The starting design was a 126-residue nanobody that had no reliably predicted way of sitting on its target, a putative restriction endonuclease-like protein from bacteria (possibly a single domain of it). All structures and effects on binding described here were computed, not measured.

Target sequence: MALLDKAKKLRKNSTCMETKIWHSLRSRRFQGFKFRRQCPLENYIVDFVCIEKKIIIEIDGGQHNDFGQQEYDNKRTDYLNHLGYEVLRFWNDEVQQQFDLVMDVIYRCLIKDV

Starting nanobody: EVQLVESGGGLVQPGGSLRLSCAASGRTISTYAMAWYRQAPGKGRELVAGILRDGSTDYADSVKGRFTISRDNAKNTLYLQMNSLRPEDTAVYYCAAGVSGSGSFEPLREPFMYYWGQGTLVTVSS

The predicted pose of the binder on its target:
């Protein structure tokens, strides 16, 4: 019972925070940069990507004290980095509680010269 | 939310050593890019050393070979071992945690860091 409820809560919280981020990014609302959501890149589907700047944004709803999840996330990130992308990963509670700071980090990454 | 508390600063003679600690709470530091920054009086904050999520490390040229960044995930603590200290190392040292994430050292840059400690003062003087 607790595991099922926990999984549903984690999925629900992730979807809500993804929606909150998307409302700020969609339709070039964020400083004119174009973001796509749920975008296939090779063998992965990423939450958000700005292809022009090679920035991926991932919203994570789970706890990362689990070594299995950390290893999966590391392999995923390594693969996406190999494709030339920077991966910005935020926790749901960071998006919820620190939204302005999350958006500021995203903005600063988008305007940096590489 | 992550809270970072630095300790281990103090007064040391040139050529001496100090080990700084950064105790983290709220979340495991293994999920973040972690860095030590420093700020000398009247100067901007500069990156000293950083460690990425995958364990890769980077150092400012001025500290290479003298400083070592490390972390202990079981203790949720970041360390900076500072050897062969020089007067120009005098600064307030800050622990920072930021967006996890790329195979480059870009996540160690200041725009990627958004949890910061209060700082610990290191003074290197005869």

Residues are numbered sequentially along each chain, not by an antibody scheme. Every mutation was in the nanobody, whose binding loops are CDR1, CDR2 and CDR3. Each step was made from, and compared with, the current lead, the best design up to that point.

## Step 1: P107L

P107 lay in CDR3, with no contacts that could be trusted. With leucine there, the modelled interaction got stronger, and the variant became the current lead. L107 only grazed target E86 and C109, so contacts explain little. Removing proline's backbone constraint may have let the loop settle.

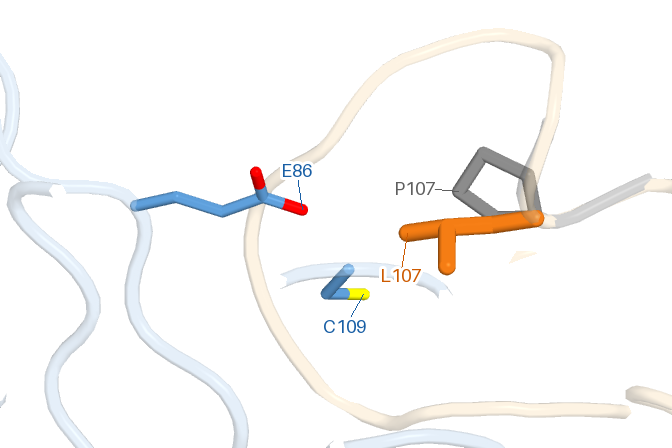
P107L near target E86 and C109, with the old binder laid onto the new pose (old side chain gray, new one orange, target residues blue). Throughout, dashed lines are the polar contacts of just the one model drawn; the discussion ignores those that don't recur across predictions.

## Step 2: S100Y

S100, also in CDR3, formed a backbone-to-backbone hydrogen bond with target R89. Tyrosine left predicted binding essentially unchanged and was not kept. The backbone bond survived and the ring rested against R89, but binder S102 lost a hydrogen bond to the backbone of target V87, perhaps cancelling the gain.

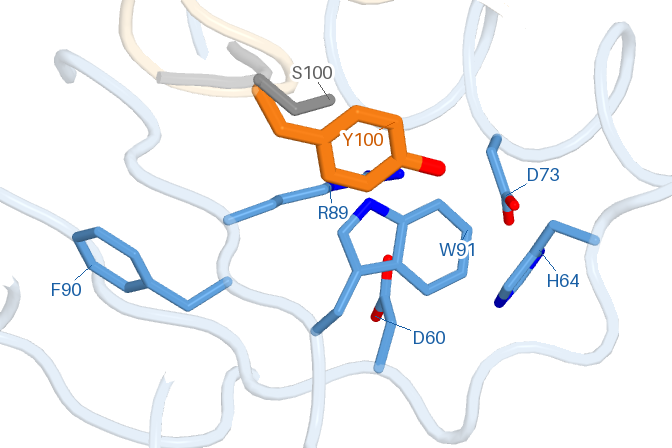
S100Y with target R89, F90 and W91.

## Step 3: F112Q

This mutation put a polar amide in place of a CDR3 ring that lay against target V105 and R108. The variant was expected to be a weaker binder. It could no longer be placed reliably, suggesting that the ring's nonpolar contact helped anchor the loop.

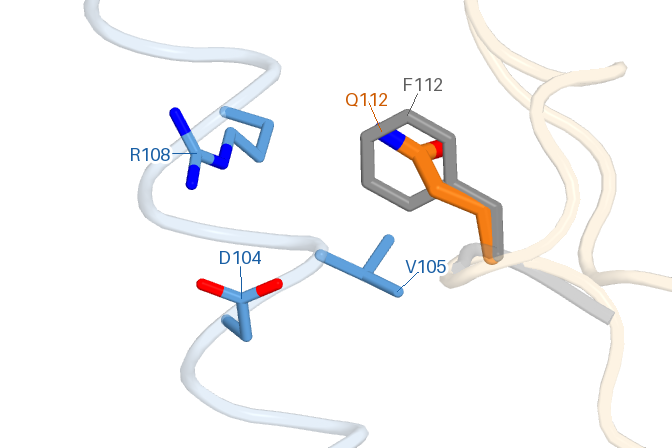
F112Q laid onto the earlier design's pose, beside target D104, V105 and R108.

## Step 4: S102F

In CDR3, S102 hydrogen-bonded to target N81 and to the backbone of V87, a strand residue. Phenylalanine weakened the modelled interaction. The pose became uncertain, plausibly because a bulky ring with no hydroxyl fitted poorly so near the strand.

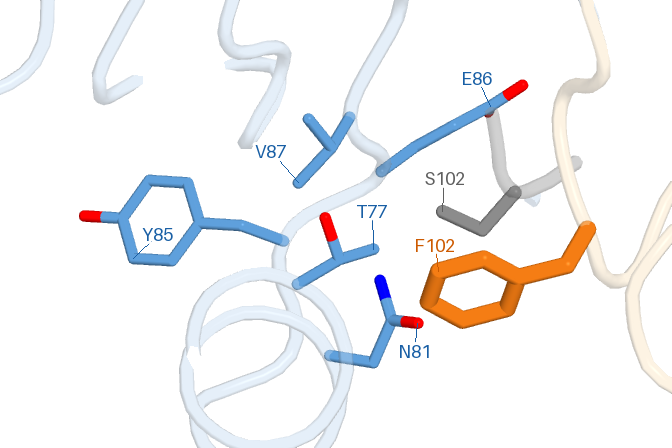
S102F laid onto the earlier design's pose, near target N81, E86 and V87.

## Step 5: S100K

Lysine replaced the serine whose backbone paired with target R89. The modelled interaction got weaker, and no dependable pose remained. A long, positive side chain may have been unwelcome beside that arginine.

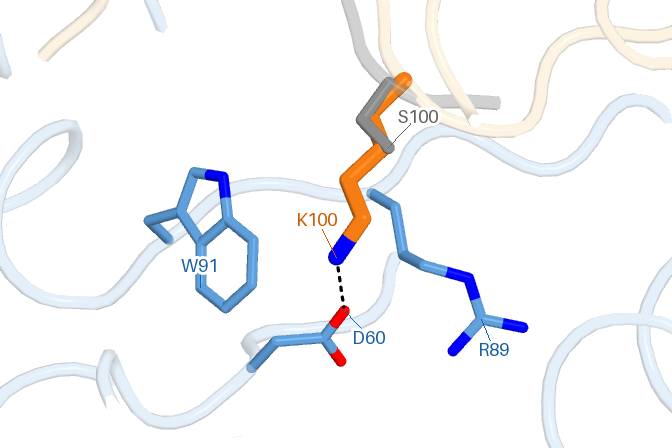
S100K with target D60, R89 and W91.

## Step 6: Y114F

Y114 in CDR3 sat against target F90, E94, L101 and V102, and the mutation removed only its hydroxyl. The result was expected to be a much stronger binder and became the current lead.

F114 kept those neighbours, added target Q98 and V105, and hydrogen-bonded to Q98 through its backbone. Nearby, binder V99 met target F90, while binder Y32 traded its hydrogen bond to target W91 for one to E94 and leaned against W91. This largely hydrophobic patch probably suited a ring with no hydroxyl to bury.

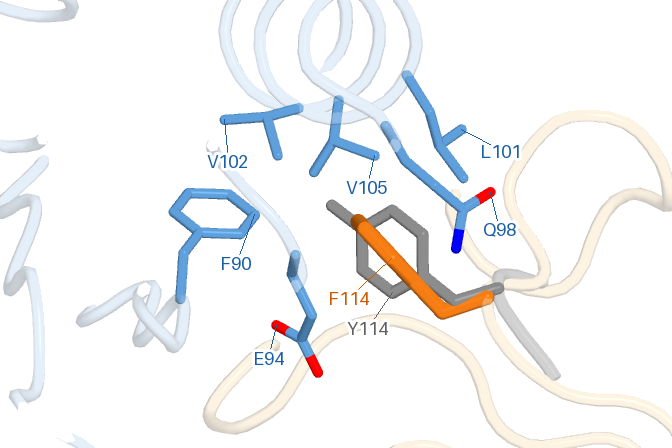
Y114F among target F90, E94, Q98, L101, V102 and V105.

## Step 7: S102D

In the new lead, S102 only brushed target E86, V87 and L88. Aspartate made the modelled interaction much weaker. D102 hydrogen-bonded to target N81, but binder L107, F112 and F114 each lost an interaction. A negative charge near target E86 may have displaced the loop.

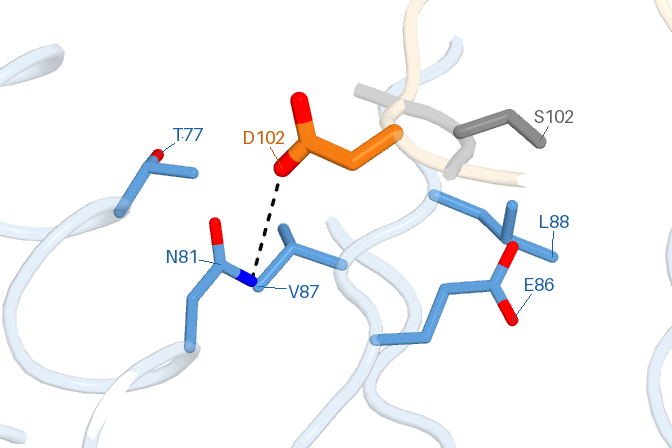
S102D near target N81, E86, V87 and L88.

## Step 8: F114R

Arginine took the place of the ring nestled among target F90, L101, V102 and V105, next to E94. A far weaker binder was predicted. R114 formed a salt bridge with E94 and a hydrogen bond with Q98, yet lost L101, V102 and V105. The charge pair apparently could not repay the lost hydrophobic contact.

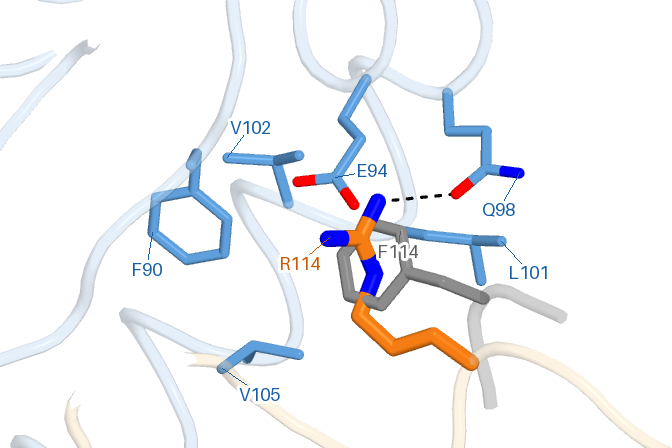
F114R with target F90, E94, Q98, L101, V102 and V105.

## Step 9: S102R

The serine skimming target E86, V87 and L88 was changed to arginine. The modelled interaction weakened sharply. R102 lay against target N81, and binder S100 lost touch with target W91. Since both charges and a neutral ring had fared poorly here, size was a likely shared problem.

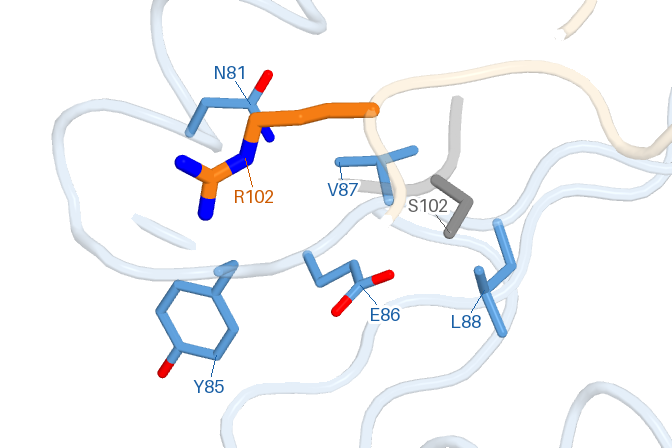
S102R beside target N81, E86, V87 and L88.

## Step 10: L107Y

By now L107 rested against target V105, R108 and C109. The tyrosine variant was expected to be a much weaker binder. Y107 kept C109, reached L88 and hydrogen-bonded to E86, but left V105 and R108. The larger ring seemingly could not occupy leucine's place on the helix.

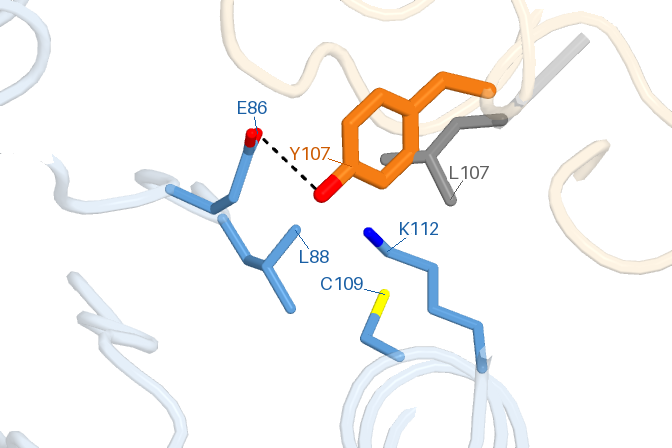
L107Y near target E86, L88, C109 and K112, with the old binder laid onto the new pose.

## Step 11: F114V

A small hydrophobic residue replaced the ring spanning target F90, E94, Q98, L101, V102 and V105. Predicted binding fell steeply. V114 reached only L101, which suggests that this site needed a side chain of sufficient size as well as a nonpolar one.

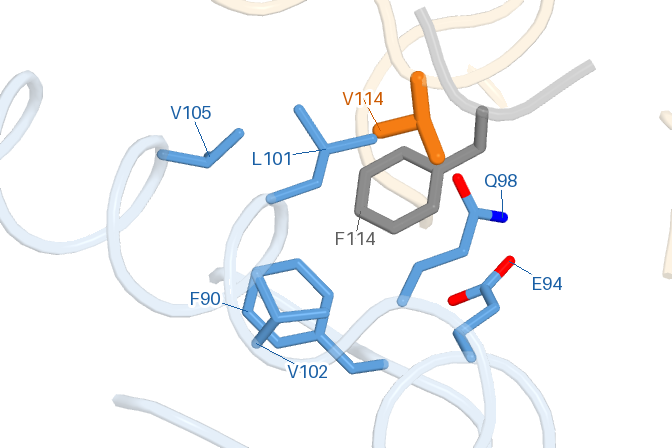
F114V among target F90, L101, V102 and V105.

## Step 12: V99Q + M113V

Two CDR3 residues changed together: V99, which contacted target L88, F90 and V105, and M113, which hardly reached L101. The modelled interaction got stronger, and both mutations were carried forward.

Q99 retained only L88, and V113 stayed at the fringe of L101. Binder S102 gained contact with target E86, while F114 stopped resting against target Q98 but kept its backbone bond there. These contacts do not readily explain the gain, and neither mutation can be credited alone.

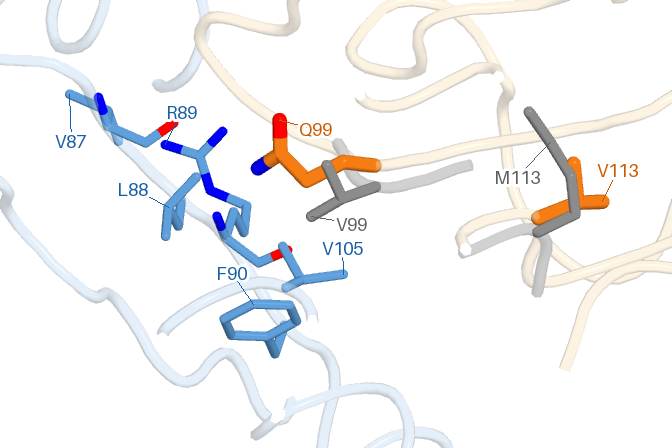
V99Q + M113V with target L88, F90 and V105.

## Step 13: R27T

R27 in CDR1 lay against target W91 and formed salt bridges with D93 and E94. With threonine, the design was expected to be a far weaker binder. T27 instead touched and hydrogen-bonded to target H64, and binder E1 lost its backbone bond to D93. Arginine's reach and positive charge probably both mattered at this acidic patch.

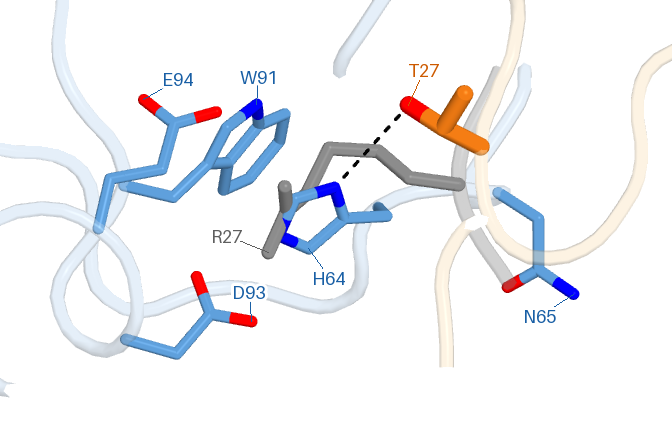
R27T near target H64, W91, D93 and E94.

## Step 14: T28N + F114Y

T28 in CDR1 hydrogen-bonded to target Q70 and, through its backbone, to N65, while F114 occupied the hydrophobic patch. Changing both weakened the modelled interaction. N28 still touched Q70 but made neither bond, and Y114 lost target V102 and the backbone bond to Q98. Step 6 suggests that the hydroxyl contributed, though the two effects were not separated.

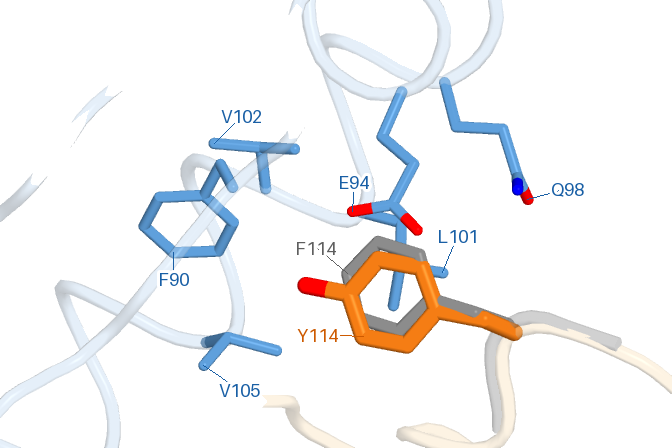
F114Y with target F90, E94, Q98, L101, V102 and V105.

## Step 15: F112G

Glycine removed the side chain covering target D104, V105 and R108. The prediction was for a weaker binder. G112 made only glancing contact, and binder E106 lost its salt bridge to R108, although new hydrogen bonds appeared elsewhere. As with glutamine, losing the ring's broad surface was the likely cost.

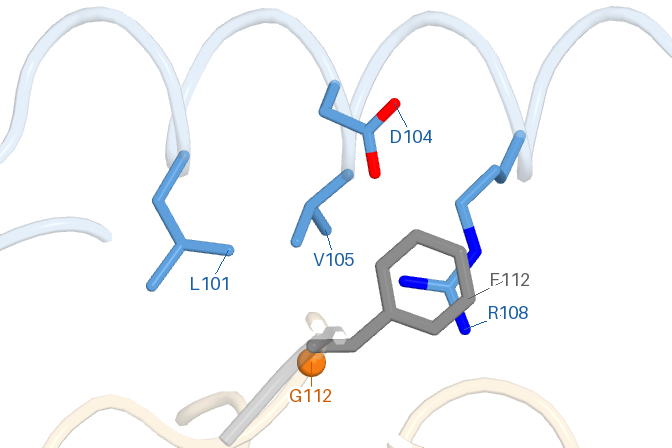
F112G beside target L101, D104, V105 and R108.

## Step 16: S100Y

The mutation from step 2 recurred in the current lead, where S100 both touched target R89 and paired with its backbone. This time the modelled interaction got weaker. Y100 contacted R89 and W91 but lost the backbone bond, and binder T28 and S30 lost contacts with target Q70. The ring may have been harder to accommodate here, a reminder that a mutation's effect depends on its background.

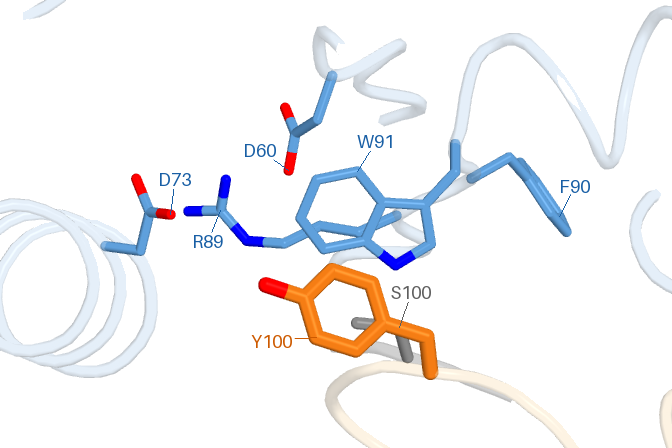
S100Y near target D73, R89, F90 and W91.

## Step 17: S102Y

S102 now lay against target E86 and V87, hydrogen-bonding to N81 and the V87 backbone. Tyrosine was expected to give a weaker binder. Y102 kept the backbone pairing, bonded to target E86 and K112, and reached L88 and C109, but gave up serine's other bonds to N81 and V87. The small residue's close fit apparently outweighed these new contacts.

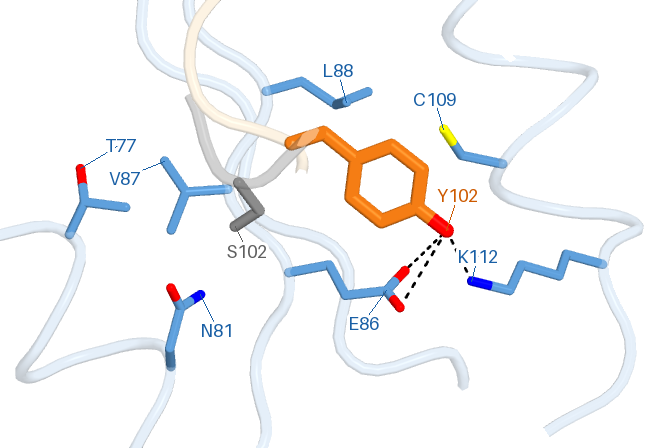
S102Y with target N81, E86, V87, L88, C109 and K112.

## Step 18: Y32K

Y32 in CDR1 leaned on target W91 and hydrogen-bonded to E94. The modelled interaction became much weaker with lysine. K32 still touched W91 and formed a salt bridge with E94, but binder R27 lost its bridges to D93 and E94. The new charge may have competed with R27 for the same acidic patch.

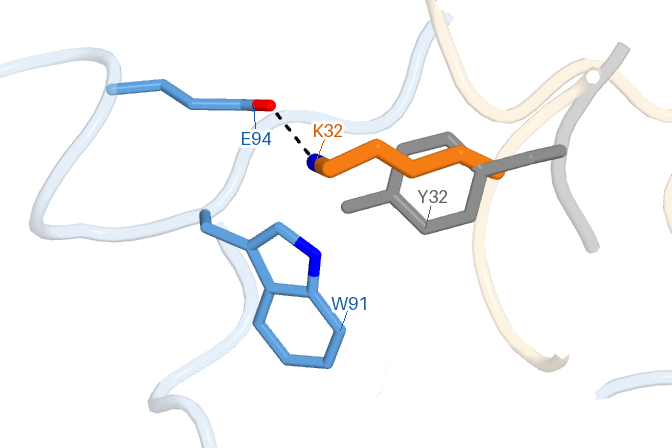
Y32K beside target W91 and E94.

## Step 19: E106S + L108F

In CDR3, E106 formed a salt bridge with target R108, whereas binder L108 had no lasting target contact. The double mutant was expected to be a weaker binder. S106 merely grazed target K112, and F108 found no steady partner. The lost salt bridge is a plausible cause, but neither mutation was tested alone.

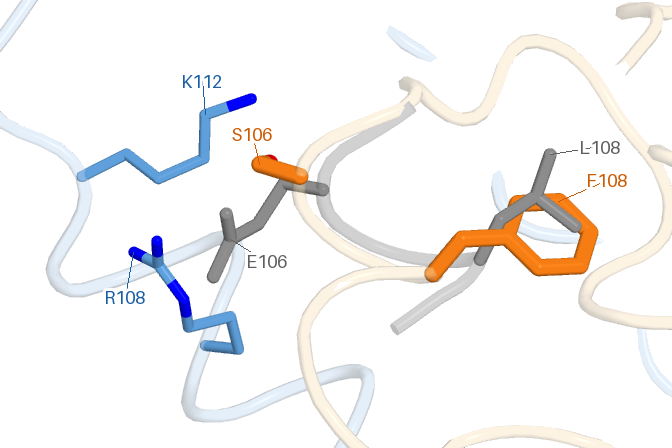
E106S + L108F with target R108 and K112.

## The best design and what the target favored

The lead from step 12 ranked highest. It carried V99Q + P107L + M113V + Y114F, had a confidently predicted interface, and was expected to be a much stronger binder than the start.

Final nanobody: EVQLVESGGGLVQPGGSLRLSCAASGRTISTYAMAWYRQAPGKGRELVAGILRDGSTDYADSVKGRFTISRDNAKNTLYLQMNSLRPEDTAVYYCAAGQSGSGSFELLREPFVFYWGQGTLVTVSS

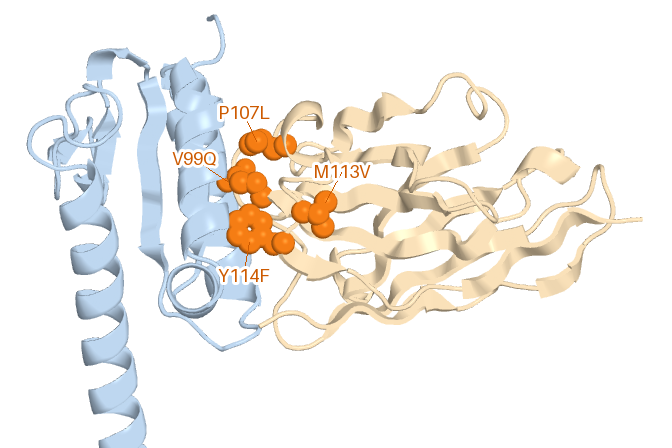
The final complex, with the target pale blue, the binder pale orange and side chains that differ from the start as orange spheres.

The predictions favored nonpolar CDR3 side chains against the target's helical surface. Binder position 114 did best with phenylalanine, covering target F90, L101, V102 and V105, and less well with tyrosine, valine or arginine. Binder L107 and F112 extended that contact over target V105 and R108. Binder Q99 and V113 were favored as a pair, for unclear reasons.

Along the target strand, the models favored small serines at binder positions 100 and 102, whose backbones paired with target R89 and V87. In CDR1, they favored a long, positive R27 at target D93 and E94, with a neutral, aromatic Y32 against W91. Further polar contacts, not tested individually, linked binder T28 and S30 to target Q70, binder R53 to target D78, binder E106 to target R108, and binder Y115 to target E94.

The predictions argued against bulk or charge at binder positions 100 and 102, proline or tyrosine at 107, loss of the rings at 112 and 114, and a competing positive charge at 32. A new salt bridge or hydrogen bond generally did not improve predicted binding when it came at the expense of these existing contacts.